User: The target is 5-hydroxyisourate hydrolase from the turtle Pelodiscus sinensis, and the binder is a 93-residue minibinder.

Target sequence: PLAASSYVTTHAVNTLTGLPAFGLAVHLFRLEGPEMQRMELLKSSTGGDGHPSLFWAPEQVKAGTYKLHFDTGRYWRQLGYASFYPYVEVVFTVTEQSQRLHIPLLLGPFSYTTYRES

Starting binder sequence: SDEIEITITLEGISHTVRLPGPKIVDADVLIDEDDEIVVEMTDEDDEVDTLVLFAIAAYRRARDKDSREALRAIAEELRRILRIIIRERRRRR

Folding the sequences together gives this model.
Amino acid sequence: PLAASSYVTTHAVNTLTGLPAFGLAVHLFRLEGPEMQRMELLKSSTGGDGHPSLFWAPEQVKAGTYKLHFDTGRYWRQLGYASFYPYVEVVFTVTEQSQRLHIPLLLGPFSYTTYRES
Amino acid sequence: SDEIEITITLEGISHTVRLPGPKIVDADVLIDEDDEIVVEMTDEDDEVDTLVLFAIAAYRRARDKDSREALRAIAEELRRILRIIIRERRRRR
Repeated sequence: PLAASSYVTTHAVNTLTGLPAFGLAVHLFRLEGPEMQRMELLKSSTGGDGHPSLFWAPEQVKAGTYKLHFDTGRYWRQLGYASFYPYVEVVFTVTEQSQRLHIPLLLGPFSYTTYRES
Repeated sequence: SDEIEITITLEGISHTVRLPGPKIVDADVLIDEDDEIVVEMTDEDDEVDTLVLFAIAAYRRARDKDSREALRAIAEELRRILRIIIRERRRRR
């Protein structure tokens, strides 16, 4: 599949357990225009491996500004924890030189961590 | 570059750490004699890589009476996070 050359992926790990975060809602947006209006591109949820099923669609990912939205508050609430953050958003830029971006999320009830690999 | 850029956000404060390449197989986090947080990284050849210092301590001293205890909690959290990241990279090859 050609989708592997031009797409954005993520996955989530629960730092309390060290295991994949299952059932975390993830939305991908493209931000456009002078007001950085949000255009929702993908809506998905993480599975048992912590990966959303729809983040490598066959469509070309063009250069631009994007946002991942993670519904972490709901995730923690469903597990019986209070969460310091109601949600987490990661804003990032895709350049014409970007071929594959993987932006994972490690989440705890009071912290979150992302990291970027080239 | 082979670097991993890690952004840790705890209670509204963010710090960015840069780790060298994919050869890292373990990490430990220490507090030195000057109350700075130090990251020690071990590579595939059992060599300990360059120490990375960053000053999360200043944030905690401003908020807590016992800044040493707060530093230990932050160091433990960072150690856990780094070890998860290293493990996840190895699973991806």

What site does the binder cover?

Reply: It covers an exposed strand of the target and the sheet face beside it. The binder's first strand pairs through its backbone with target Tyr112, Thr114 and Arg116, while its second helix lies across target Val13, Leu106, Thr113 and Tyr115. Every structure and outcome discussed here is computed, and none is measured. Each candidate is built from and compared with the reference, the best design so far.

User: What does changing binder isoleucine 81 to arginine do?

Reply: The candidate is predicted to bind far more weakly. In the starting design, Ile81 on the second helix rests against target Thr113. The arginine version cannot be placed reliably, but a long, charged side chain probably fits poorly between helix and sheet. The starting design remains the reference.

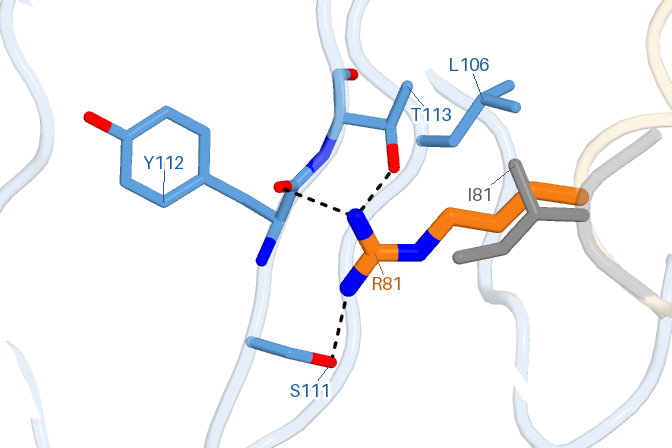
Isoleucine 81 to arginine, with the old side chain gray, the new one orange, and target Leu106, Ser111, Tyr112 and Thr113 blue. Throughout, dashed lines are the polar contacts of just the one model drawn; the description keeps to bonds found in a majority of the models.

User: How about isoleucine 6 to leucine with arginine 92 to threonine?

Reply: This pair underperforms in silico and is dropped. On the binder's strand, Leu6 keeps the contact with target Tyr115 and adds Thr113. On the helix, Thr92 loses the arginine's hydrogen bond and packing with target His102 and its salt bridge to Glu117. Those losses are a plausible cause, though neither substitution is tested alone.

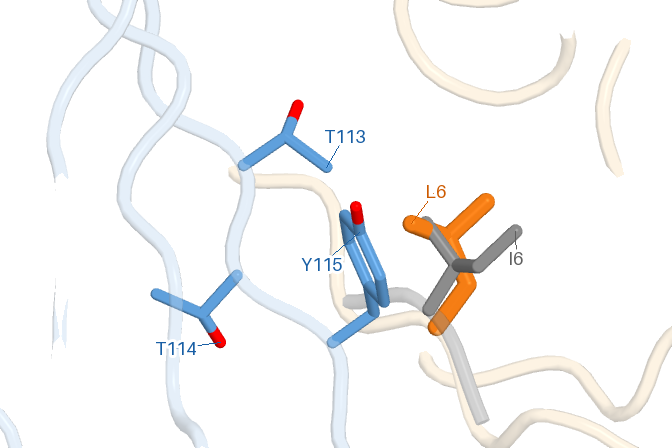
Isoleucine 6 to leucine, beside target Thr113, Thr114 and Tyr115.

User: And threonine 9 to serine with glutamate 88 to arginine?

Reply: Together they are expected to hurt badly, so neither is kept. Binder Thr9 pairs with and leans against target Tyr112, while binder Glu88 only grazes target His11, Val13 and Tyr115. Serine removes a methyl group and arginine reverses a charge, but without a dependable model of the complex, the cause stays open.

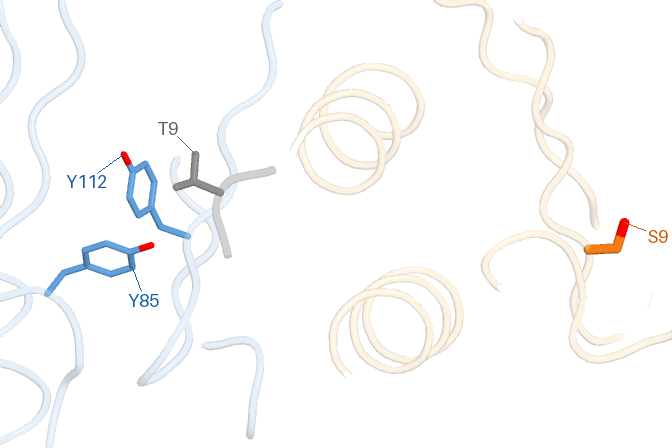
Threonine 9 to serine, overlaid on the reference pose near target Tyr85 and Tyr112.

User: What happens with isoleucine 85 to alanine?

Reply: It is predicted to impair binding severely, and Ile85 stays. This helix residue sits against target Leu106 and Tyr115. The candidate has no clear binding position, but alanine is presumably too short to cover that hydrophobic patch.

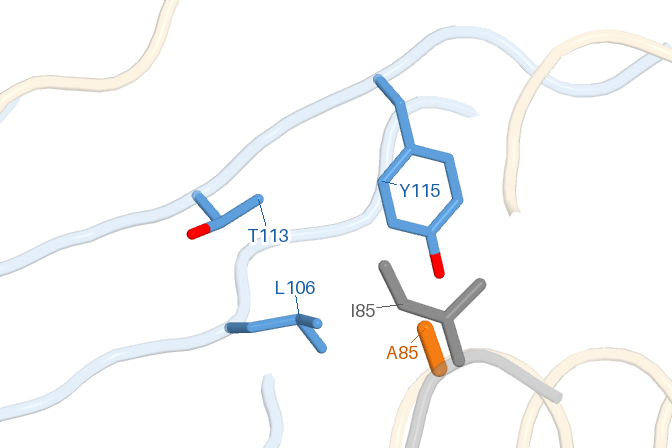
Isoleucine 85 to alanine, with target Leu106, Thr113 and Tyr115.

User: What about glutamate 77 to valine plus arginine 87 to histidine?

Reply: The candidate underperforms by a wide margin in silico and is set aside. In the reference, binder Glu77 hydrogen-bonds to target Ser111, and binder Arg87 to the backbone of target Gly18. Valine's side chain cannot form such a bond and histidine may not reach, though the new arrangement is too uncertain to confirm either explanation.

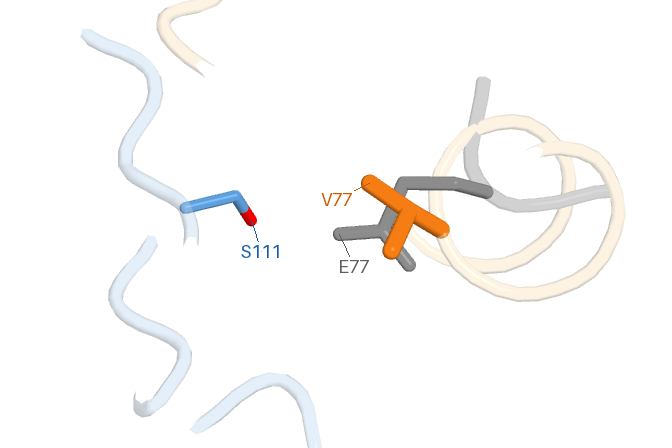
Glutamate 77 to valine, next to target Ser111.

User: How does serine 1 to threonine with isoleucine 84 to leucine fare?

Reply: It is predicted to bind more weakly, leaving the reference unchanged. Binder residue 1 just brushes target Ser118 either way. Binder Ile84 nestles among target Val13, Thr15, Gly18 and Leu106, whereas leucine retains only Gly18. This suggests that the side chain's branching matters, although the pair does not isolate it.

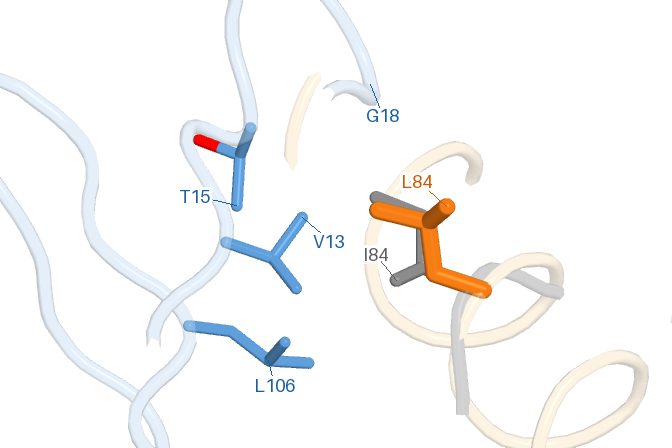
Isoleucine 84 to leucine, among target Val13, Thr15, Gly18 and Leu106.

User: What does glutamate 5 to methionine do?

Reply: This substitution is expected to hurt and is not kept. Binder Glu5 holds target Arg116 through both backbone pairing and a salt bridge. Methionine's contacts are unresolved, but a neutral side chain cannot supply the salt bridge, which may explain the loss.

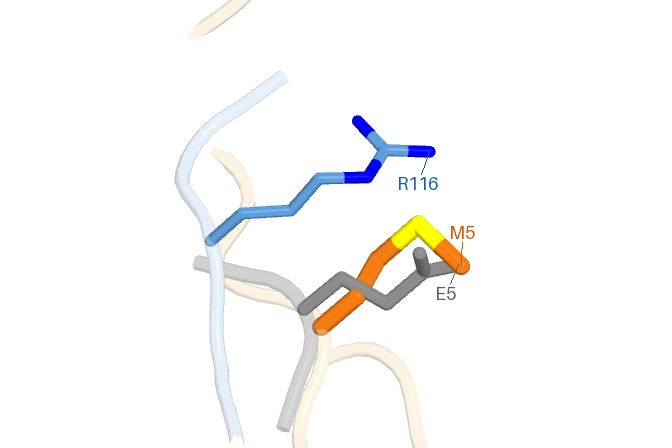
Glutamate 5 to methionine, beside target Arg116.

User: And glutamate 5 to valine with arginine 87 to proline?

Reply: Much weaker binding is predicted, so both are discarded. No trustworthy pose emerges. Valine would give up the salt bridge to target Arg116, while proline would lose the hydrogen bond to target Gly18 and could distort the binder's helix. Their effects cannot be separated.

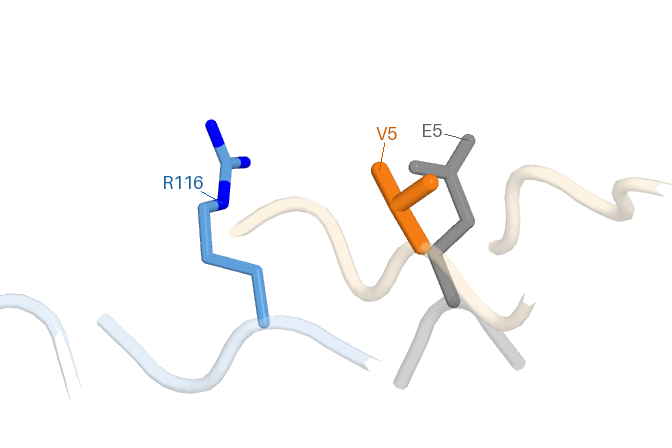
Glutamate 5 to valine, beside target Arg116.

User: What about isoleucine 85 to tyrosine?

Reply: It underperforms heavily in silico, and the reference stands. The model cannot settle on a placement. Tyrosine's large, hydroxyl-bearing ring may not fit where isoleucine meets target Leu106 and Tyr115. Taken with alanine, this points to a need for a close fit.

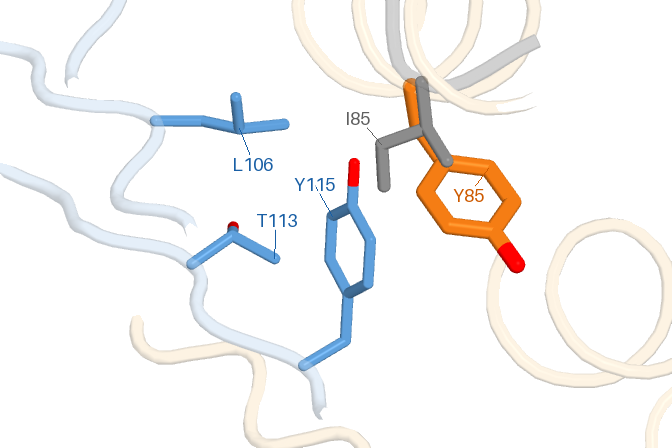
Isoleucine 85 to tyrosine, with target Leu106, Thr113 and Tyr115.

User: How does arginine 80 to threonine do?

Reply: It is predicted to impair binding, so Arg80 remains. This helix residue only skims target Thr15 and Leu16, and the candidate's pose is uncertain. Such light contact does not readily explain the result.

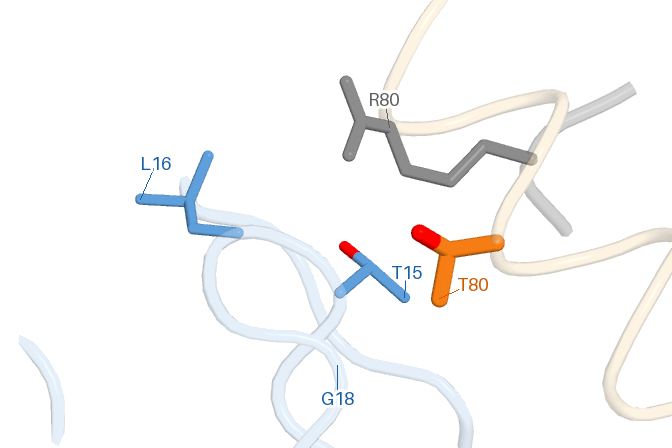
Arginine 80 to threonine, near target Thr15, Leu16 and Gly18.

User: And aspartate 46 to glycine with arginine 80 to lysine?

Reply: Predicted binding is essentially unchanged, and the pair is not adopted. Binder position 46, in the first helix, makes no lasting target contact in either form. Lys80 skims target Thr15 and Leu16 as arginine does, so a long, positive side chain may be enough there.

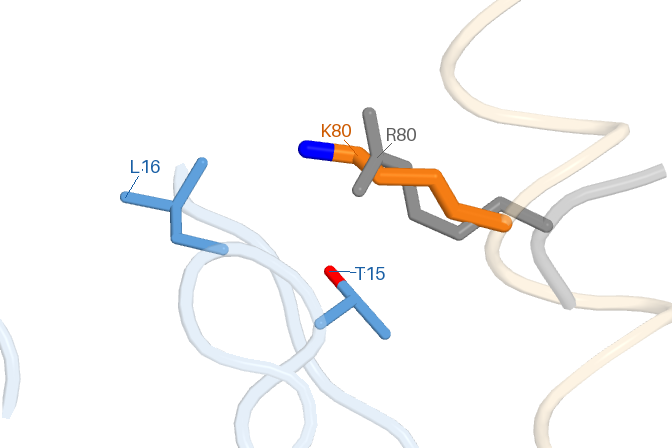
Arginine 80 to lysine, near target Thr15 and Leu16.

User: What comes of aspartate 2 to arginine with proline 22 to alanine?

Reply: This candidate outperforms the reference in silico and replaces it, carrying both substitutions forward. Binder Asp2, in a loop, has no stable target contact, while Arg2 lightly touches target Glu117 and Ser118. A positive charge plausibly suits that glutamate better. Binder loop position 22 has no consistent contact before or after, though an indirect contribution is possible. Binder Glu88 also gains a hydrogen bond to target His11.

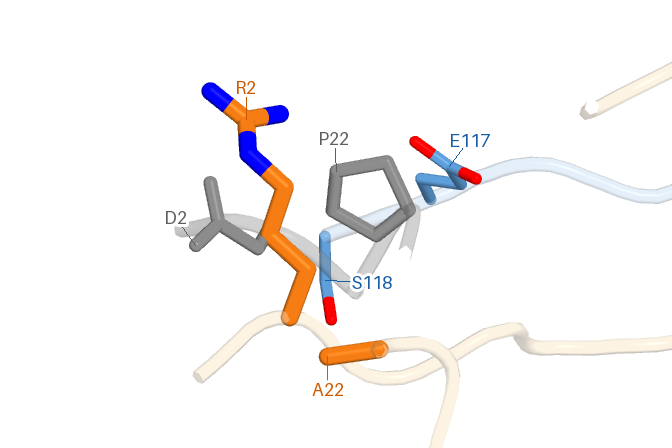
Aspartate 2 to arginine and proline 22 to alanine, with target Glu117 and Ser118.

User: What about isoleucine 4 to glutamate?

Reply: It is predicted to bind more weakly than the new reference and is dropped. Binder Ile4 lies against target Tyr115, whereas glutamate puts a negative charge near target Glu117. Repulsion probably loosens this end of the strand: binder Glu3 and Glu5 lose their backbone bonds to target Ser118 and Arg116. Binder Arg89 also loses its salt bridge to target Glu117, although binder Arg92 picks up that partner and a hydrogen bond to target His11.

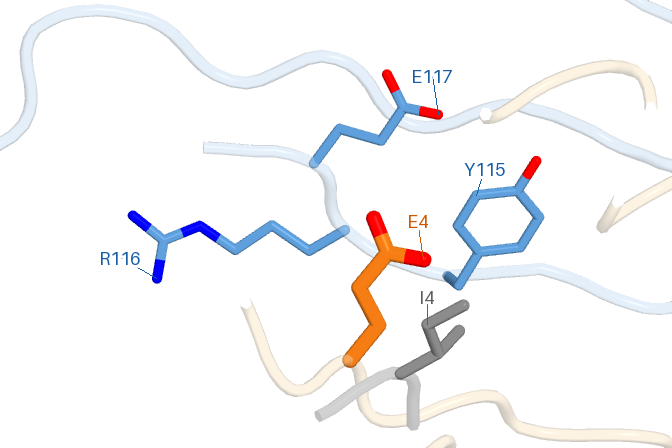
Isoleucine 4 to glutamate, alongside target Tyr115, Arg116 and Glu117.

User: How does isoleucine 85 to methionine fare?

Reply: It is expected to hurt greatly, so isoleucine stays. No reliable complex shows what replaces the packing against target Leu106 and Tyr115. Methionine is also hydrophobic, which suggests that this spot depends on isoleucine's compact, branched shape.

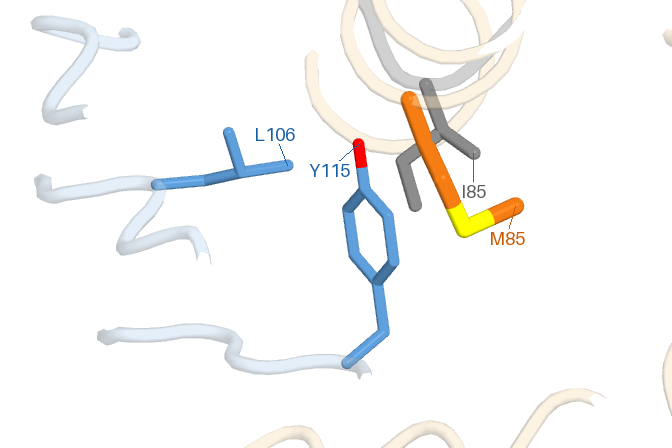
Isoleucine 85 to methionine, with target Leu106 and Tyr115.

User: And threonine 9 to asparagine?

Reply: The candidate is predicted to bind far more tightly and becomes the reference. Binder Asn9 preserves the backbone pairing and packing with target Tyr112, and adds a side-chain hydrogen bond to that residue's backbone. The amide probably reinforces the strand pairing by satisfying an exposed backbone group. Elsewhere, binder Glu77 settles against target Ser111, while binder Ile8 loses its packing with target Thr113.

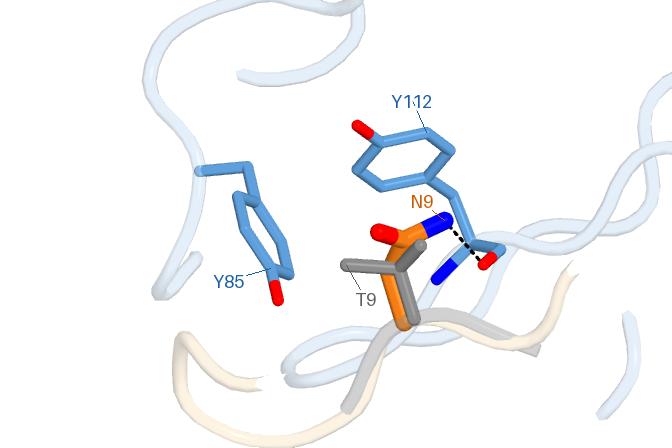
Threonine 9 to asparagine, near target Tyr85 and Tyr112.

User: What about leucine 10 to arginine with arginine 87 to glutamine?

Reply: The pair is predicted to impair binding and is not retained. Binder Leu10 rests on target Phe110 and Ser111, but arginine keeps only Ser111. Binder Gln87 loses the hydrogen bond to target Gly18. Either loss could matter. Binder Glu77 also stops packing against target Ser111, while binder Ile81 gains contact with target Leu106.

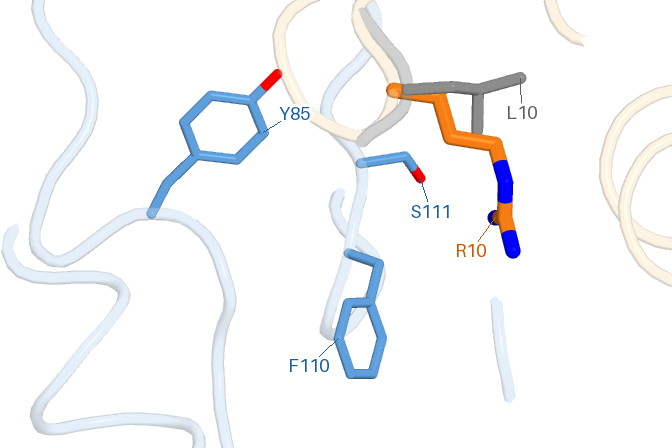
Leucine 10 to arginine, by target Tyr85, Phe110 and Ser111.

User: What does isoleucine 81 to glutamate do?

Reply: It underperforms sharply in silico, and the reference holds. Isoleucine's contact with target Thr113 gives way to an unresolved pose. Since arginine also fares poorly here, the likely problem is burying a charge of either sign.

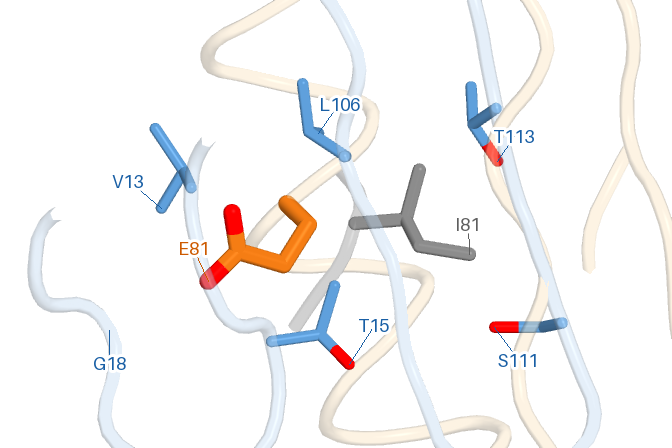
Isoleucine 81 to glutamate, overlaid on the reference pose with target residues including Val13, Leu106 and Thr113.

User: And glutamate 5 to proline with isoleucine 84 to tryptophan?

Reply: Far weaker binding is predicted, and neither is kept. Proline lacks the backbone hydrogen used in strand pairing, so it could disrupt the link to target Arg116. Tryptophan may be too bulky for isoleucine's place against target Val13, Thr15 and Leu106. With no credible pose, both remain inferences.

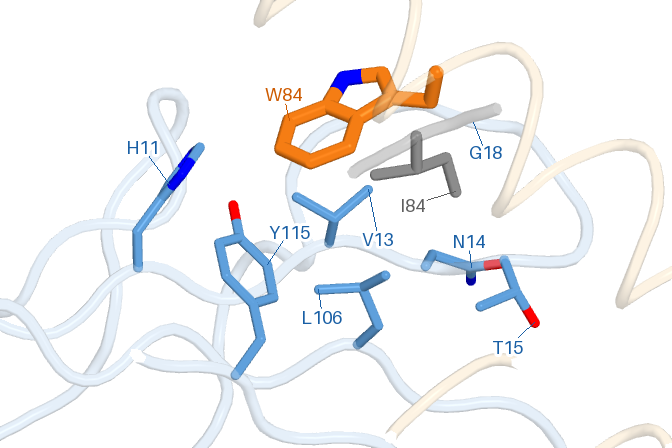
Isoleucine 84 to tryptophan, overlaid on the reference pose with target residues including Val13, Thr15 and Leu106.

User: Which design is best overall?

Reply: It combines aspartate 2 to arginine, proline 22 to alanine and threonine 9 to asparagine. It is predicted to bind far more tightly than the start, with a confidently modelled interface.

Final binder sequence: SREIEITINLEGISHTVRLPGAKIVDADVLIDEDDEIVVEMTDEDDEVDTLVLFAIAAYRRARDKDSREALRAIAEELRRILRIIIRERRRRR

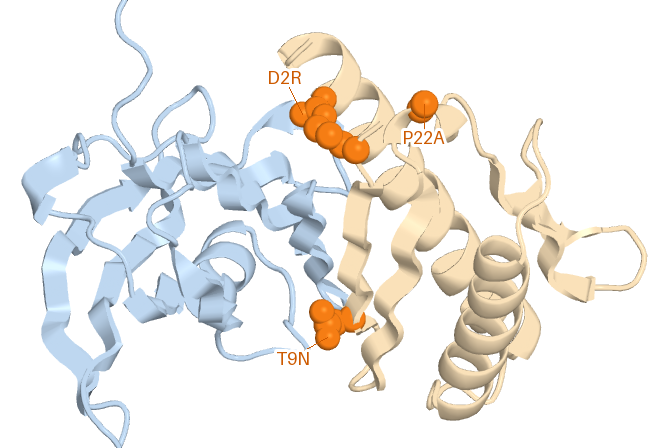
The final complex, with the target pale blue, the binder pale orange, and side chains that differ from the start as orange spheres.

User: What does this target want from a binder?

Reply: The predictions favor a binder strand and adjoining loop paired along the target backbone from Phe110 to Ser118. Asparagine at binder position 9, bonded to the backbone of target Tyr112, gives the clearest gain. Hydrophobic binder residues flank the pairing, with Ile4 and Ile6 on target Tyr115, and binder Leu10 on target Phe110.

On the binder's helix, they favor isoleucines at 81, 84 and 85 over target Val13, Leu106, Thr113 and Tyr115, though the evidence for 84 comes only from paired substitutions. Polar binder residues surround this core: Glu77, Arg87 and Glu88 hydrogen-bond to target Ser111, Gly18 and His11, respectively, and binder Arg2 and Arg89 form salt bridges with target Glu117. Glutamate is preferred at binder position 5, and arginine or apparently lysine at 80.

The predictions argue against charge at binder position 81, a smaller, bulkier or more flexible side chain at 85, and a negative charge at 4, close to target Glu117.